Minibinder mutations at the interface with Cas2

The starting design is a 65-residue minibinder that lays four β-strands and a helix against the CRISPR-associated endoribonuclease Cas2 from Spirosomataceae. All structures and binding changes described here come from computation, with no measurement to confirm them.

Target sequence: MYLAFYDIEIDRIRTRVADKLLRAGLERIQYSVFFGPLTDTQKKKLLTDIEKIVGDLSKSNFLLIPLSPTNIENAYHCGETPPDWEYLLGKQLTLII

Starting binder sequence: SNLDYPRLVYYGISKNLVIIVMRYKDHYDLLVVRVDKDGNIYISGYKYKTKEEVKEAVEKVKAEN

Structure prediction before any mutation:
Amino acid sequence: MYLAFYDIEIDRIRTRVADKLLRAGLERIQYSVFFGPLTDTQKKKLLTDIEKIVGDLSKSNFLLIPLSPTNIENAYHCGETPPDWEYLLGKQLTLII
Amino acid sequence: SNLDYPRLVYYGISKNLVIIVMRYKDHYDLLVVRVDKDGNIYISGYKYKTKEEVKEAVEKVKAEN
């Protein structure tokens, strides 16, 4: 079982990513959250397709997380680390702007 | 764009826990996914008005696990 999440600003790209997740057999459980089983072959194909679409795109995130007791730490992430996290959690970030 | 789409503001992953915080124009969604030792999956969604509220909720979830 896998959880997929995306944060994609450009509508056309966001629609393409959602379509790839649907075609891989995942079920939409929230606006940008998909859930379901993937075989190793389906996972590899999906990640290749997603990386081509999102890999270098700024202001975008894609996560694919295995939901099992042994593999949950092996999540795939591509995209830009969200800047609001440092503010939300109060972790120190030295920015001179 | 005027479309309200979720912006990722936090994710945390541990052995048995996934936390995702999403920001919309006027609220935050917290998604909490737990996996037990038998592989059962529990998905919970929460909605908060402020970042202070969702920050507190995240810290509480982390402390419980």
């Amino acid at each position: 079982m896998y959880l997929a999440f995306y944060d994609i600003e450009i509508d056309r790209i966001r629609t393409r990513v959602a379509d790839k997740l649907l075609r891989a057999g995942l079920e939409r459980i929230q606006y940008s959250v998909f859930f379901g089983p993937l075989t190793d072959t389906q996972k590899k194909k999906l990640l290749t397709d997603i990386e081509k679409i999102v890999g270098d795109l700024s202001k975008s995130n894609f996560l694919l997380i295995p939901l099992s007791p042994t593999n949950i730490e092996n999540a795939y992430h591509c995209g830009e680390t969200p800047p609001d996290w440092e503010y939300l959690l109060g972790k120190q970030l030295t920015l001179i702007i | 764009s005027n479309l309200d789409y979720p912006r990722l503001v936090y994710y945390g992953i541990s052995k048995n826990l996934v936390i995702i915080v999403m920001r919309y124009k006027d609220h935050y969604d917290l998604l909490v996914v737990r996996v037990d030792k038998d592989g059962n999956i529990y998905i919970s969604g929460y909605k908060y008005k402020t970042k202070e509220e969702v920050k507190e909720a995240v810290e509480k979830v982390k402390a419980e696990n």

The binder's strands cover a largely hydrophobic target surface that includes Phe5, Val33, Phe35, Leu63, Ile65 and Leu67. In the first strand, binder Arg7 forms a salt bridge and Leu8 a backbone hydrogen bond with target Asp7. The binder's helix rests against target Leu88 and Leu89. Each design below mutates the template, meaning the best binder so far, and is compared with it.

The V35I/G45I design is predicted to bind more strongly than the starting design. In the third strand, Ile35 keeps valine's contacts with target Leu67, Ser68 and Pro69. In the fourth, Ile45 reaches target Gln30, where glycine had no lasting contact. The binder settles differently, and its Tyr24 and Asp29 gain hydrogen bonds to Gln30. Better coverage of that residue may explain the gain, though neither mutation is tested alone. This design becomes the template.

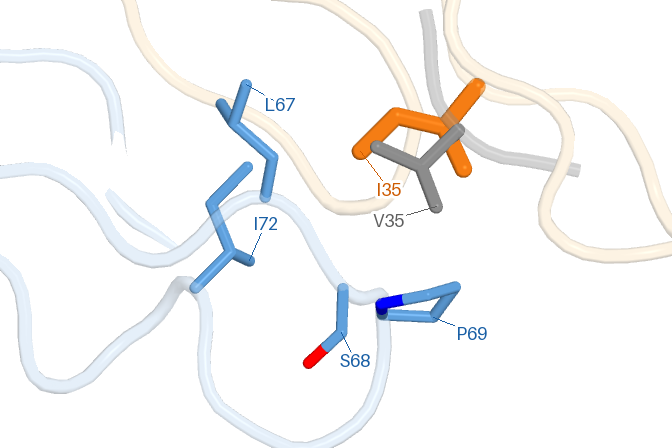
V35I beside target Leu67, Ser68, Pro69 and Ile72, with the old side chain in gray, the new one in orange and target residues in blue. Each close-up shows one of several predicted models, with close polar atoms joined by dashes; the description keeps to bonds found in a majority of the models.

The modeled complex suggests that L8Y/Y11I loosens binding relative to the template. Both sites lie in the first strand. Tyr8 adds hydrogen bonds to the backbone of target Tyr6 and Ser32 but gives up leucine's contacts with Asn61 and Pro82. Ile11 meets target Phe5 instead of Leu63 and Thr94, and the binder moves. The new hydrogen bonds apparently fail to offset the lost packing.

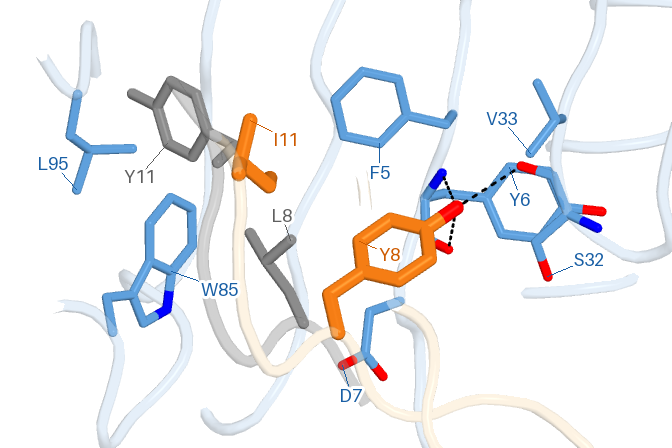
L8Y and Y11I with target Phe5, Tyr6, Asp7 and Ser32.

Modeling I35V/V54R suggests poorer binding. Restoring Val35 preserves the contacts with target Leu67, Ser68 and Pro69. In the helix, Val54 grazes target Leu88, whereas the charged Arg54 finds no stable partner. Binder Tyr24 also loses its hydrogen bond to target Gln30. Either mutation could be responsible.

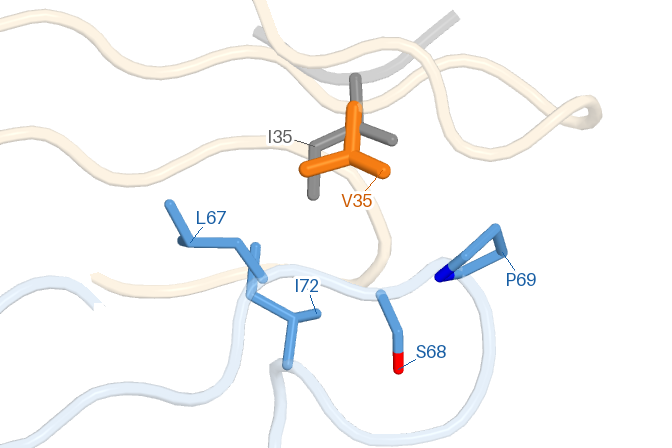
I35V with target Leu67, Ser68, Pro69 and Ile72.

For the P6L/I43F design, predicted affinity falls relative to the template. In the N-terminal loop, Leu6 keeps proline's contact with target Phe5 but trades Tyr31 and Ser32 for Asp7. In the fourth strand, Phe43 meets the same target residues as isoleucine, Ile29 and Phe35. Binder Tyr24 again lets go of target Gln30. A more flexible loop or an oversized ring could account for the decline.

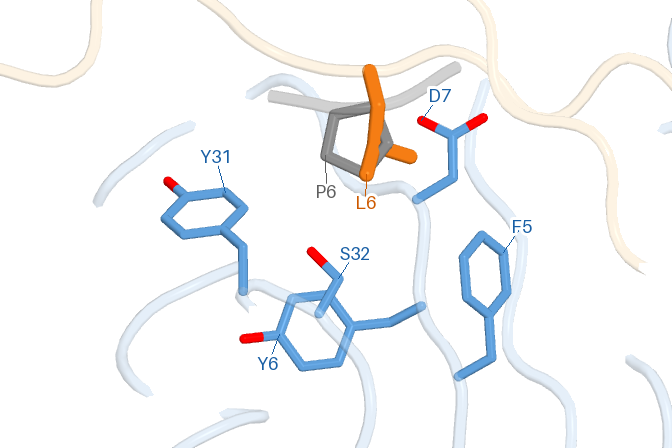
P6L with target Phe5, Asp7, Tyr31 and Ser32.

Judged against the template, I13N confers diminished binding in the model. Ile13, in the first strand, nestles against target Ile65 and Ile72. Asparagine replaces those contacts with a hydrogen bond to the Ile72 backbone, probably a poor exchange on so nonpolar a patch.

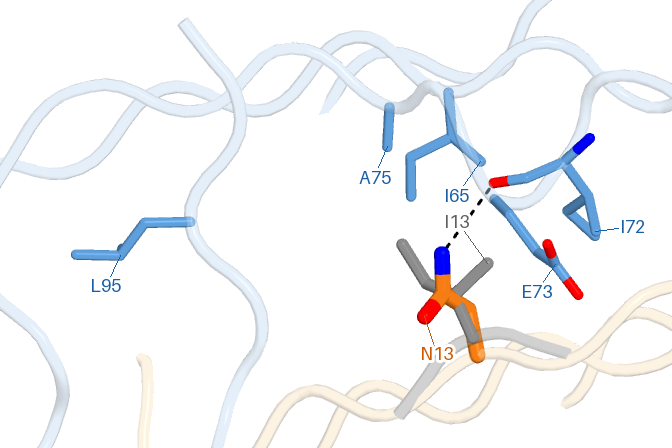
I13N with target Ile65, Ile72 and Glu73.

The R7L/R23Q design is expected to show weaker binding than the template. Arg7 in the first strand lightly contacts target Asp7 and Glu9, and Arg23 in the second skims target Asp84. Leu7 only brushes Asp7, Gln23 has no persistent contact, and the binder changes position. Removing positive charges near acidic residues plausibly costs electrostatic attraction.

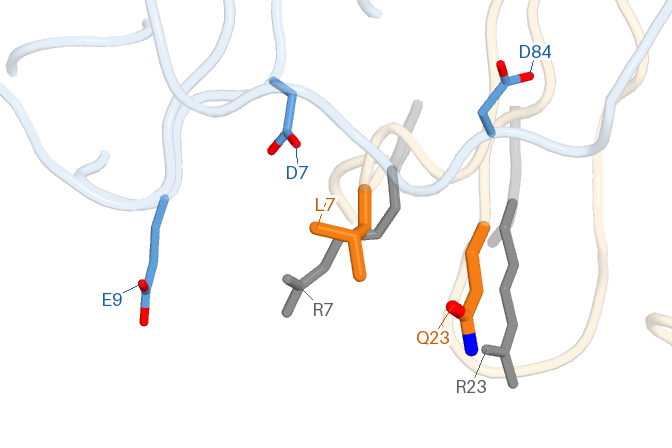
R7L and R23Q with target Asp7, Glu9 and Asp84.

The modeled complex suggests that G12F leaves binding essentially unchanged. This first-strand glycine just reaches target Leu95, and phenylalanine makes an equally marginal contact with Thr94. The ring seems to find little to bury itself against, and the mutation is not carried forward.

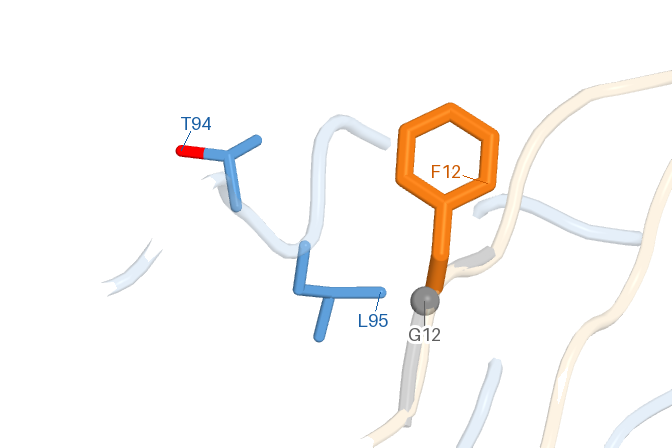
G12F with target Thr94 and Leu95.

Modeling I20V suggests much better binding. Both isoleucine and valine at this second-strand position sit against target Phe5. Elsewhere, binder Arg7, Tyr10 and Tyr11 gain contacts with target Asp7, Leu93 and Phe5, respectively, while binder Pro6 loses target Phe5 and Ser32, and binder Leu8 loses Asn61. Trimming a methyl group may let the sheet seat more comfortably, although the contacts do not fully explain so large an effect. The new template carries I20V/V35I/G45I.

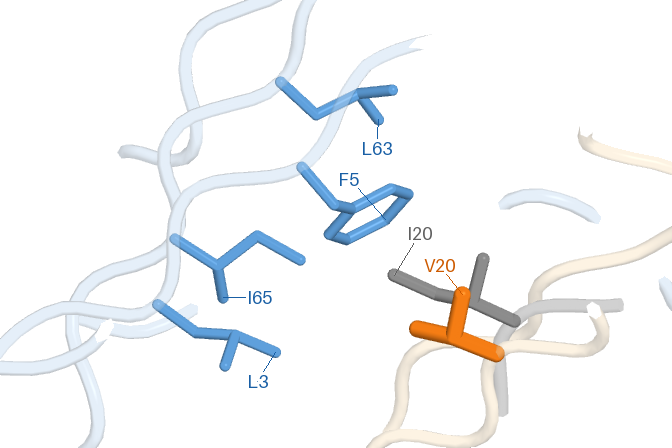
I20V with target Leu3, Phe5, Leu63 and Ile65.

For the M22I/K62M design, predicted affinity falls sharply. Met22 in the second strand lies against target Phe5, whereas the shorter, branched Ile22 only skirts Ser32 and Val33. In the helix, Met62 reaches target Leu93, which lysine does not. Binder Arg7 and Leu31 lose their packing with target Asp7 and Val33, respectively. Uncovering Phe5 is a plausible cause, but the two mutations are not separated.

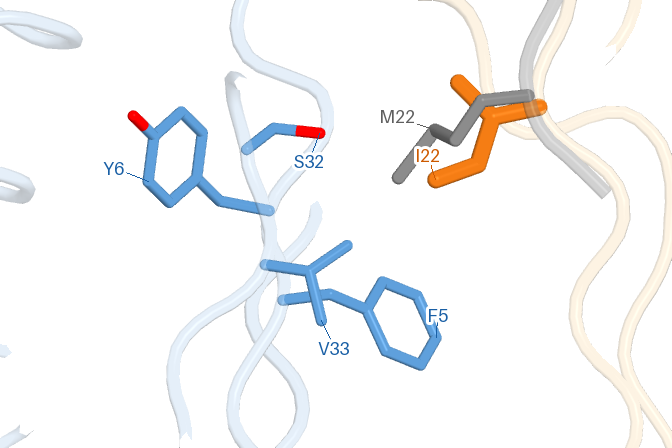
M22I with target Phe5, Ser32 and Val33.

Judged against the template, V33P/K55E confers greatly diminished predicted binding. Template Val33 contacts target Leu3 and Leu67, and Lys55 in the helix contacts target Leu89. The new design cannot be placed reliably, so its contacts are unknown. Proline lacks a backbone amide hydrogen and could disrupt the third strand, while glutamate shortens the side chain at 55 and reverses its charge.

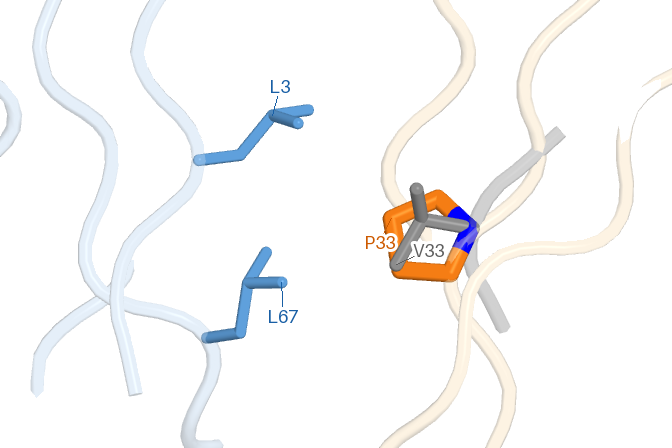
V33P with target Leu3 and Leu67.

The I13R design is predicted to bind more weakly than the template. Arginine retains contact with target Ile65, but swaps isoleucine's packing against Ile72 for a hydrogen bond to its backbone. Although binder Val18 picks up target Ile72, a long, charged side chain appears to suit this patch less well than a compact hydrophobic one.

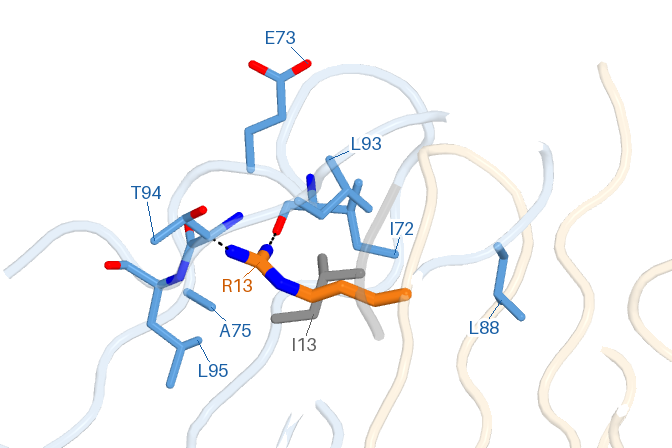
I13R with target Ile72, Glu73 and Leu95.

The modeled complex suggests that I13D loosens binding severely. No dependable binding arrangement emerges. Aspartate would put a charge on a short side chain beside target Ile65 and Ile72, where shedding its water is likely to be costly. All three polar replacements thus point to a hydrophobic preference at binder position 13.

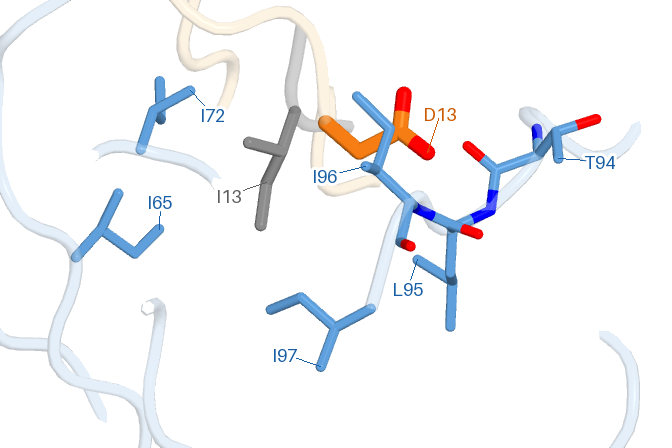
I13D overlaid on the template's pose, with target Ile65, Ile72 and Leu95.

Modeling V9S/Y11R suggests far poorer binding. In the template's first strand, Val9 lies at the edge of target Trp85, and Tyr11 covers target Phe5 and Leu63. The mutant's position on the target is too uncertain to assign contacts. Serine may destabilize the strand, and arginine would bring charge to a nonpolar site.

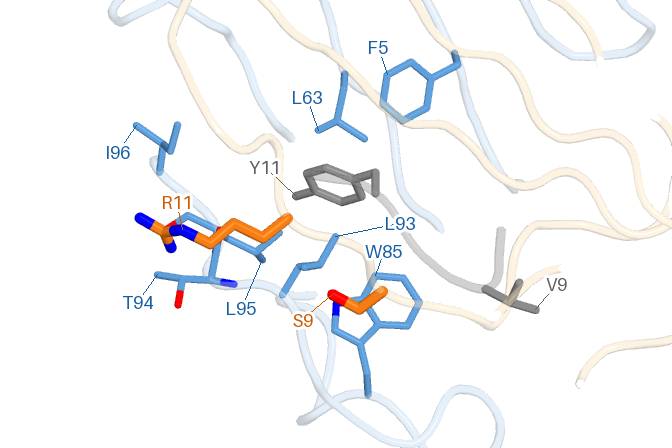
V9S and Y11R overlaid on the template's pose, with target Phe5, Leu63 and Trp85.

For the P6N/I43S design, predicted affinity drops steeply. Template Pro6 rests against target Tyr31, and Ile43 against target Ile29 and Phe35. With polar residues at both positions, no trustworthy complex is obtained. Loss of hydrophobic contact at either site could be the reason.

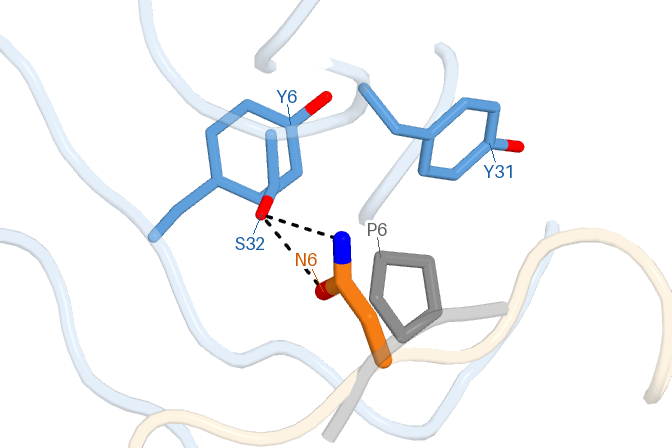
P6N with target Tyr6, Tyr31 and Ser32.

Judged against the template, D4F/V58F confers diminished modeled binding. In the N-terminal loop, Phe4 makes only glancing contact with target Tyr31, as aspartate does. In the helix, Phe58 engages target Leu93 more fully than valine, and binder Lys15 and Val18 gain target Pro69 and Leu3, respectively. These added contacts leave the decline unexplained.

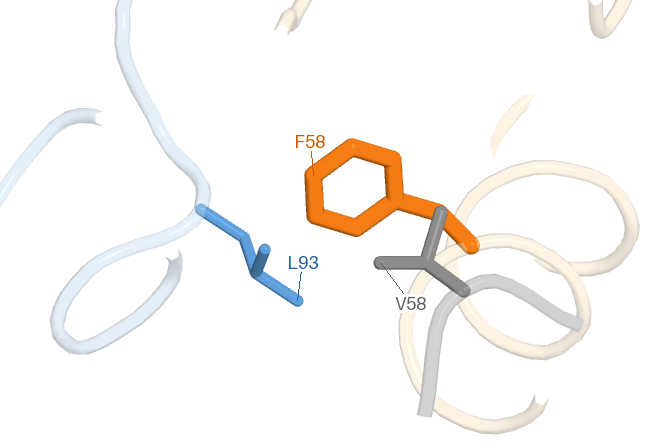
V58F with target Leu93.

The Y11R/K62Q design is expected to show much weaker binding than the template. Arg11 keeps tyrosine's contact with target Leu63 but loses Phe5, and neither lysine nor glutamine at helix position 62 holds onto the target. Binder Tyr5 and Tyr10 also lose target Ile8 and Leu93, respectively. Y11R is the likelier cause, since both designs containing it fare very poorly, although it is never tested alone.

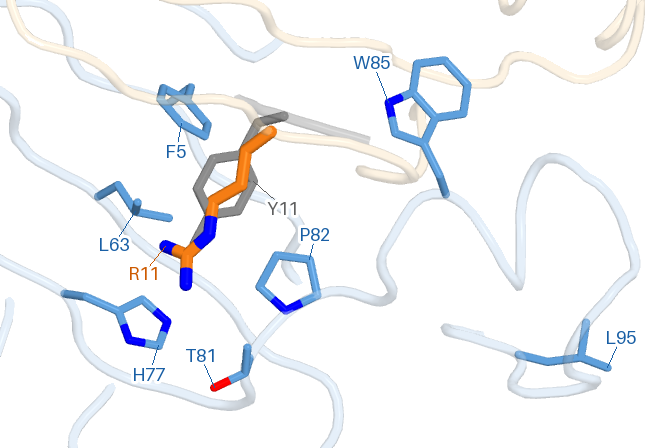
Y11R with target Phe5, Leu63 and Trp85.

The best design overall carries I20V/V35I/G45I. It is predicted to bind far better than the starting design, and its interface is modeled with confidence.

Final binder sequence: SNLDYPRLVYYGISKNLVIVVMRYKDHYDLLVVRIDKDGNIYISIYKYKTKEEVKEAVEKVKAEN

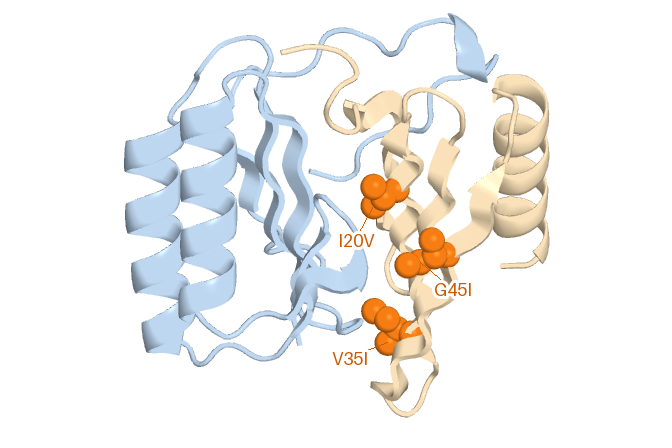
The final complex, with the target in pale blue, the binder in pale orange and side chains that differ from the start as orange spheres.

For this target, the predictions favor a closely fitted hydrophobic sheet. Binder Leu8, Tyr11, Val20 and Met22 surround target Phe5, and binder Ile13 covers target Ile65 and Ile72. Single mutations give the clearest guidance: valine is preferred to isoleucine at 20, and isoleucine to asparagine, arginine or aspartate at 13. Evidence from paired mutations supports an aromatic residue at 11, methionine at 22, proline at 6, and branched aliphatic residues at 33, 35, 43 and 45. It also supports keeping binder Arg7 beside target Asp7 and preserving the contacts around target Gln30.

The predictions disfavor polar or charged side chains on the hydrophobic patches, even when they add a hydrogen bond, and probably proline within a strand. Extra bulk is no dependable route to better predicted binding, as none of the designs that introduce phenylalanine improves on its template.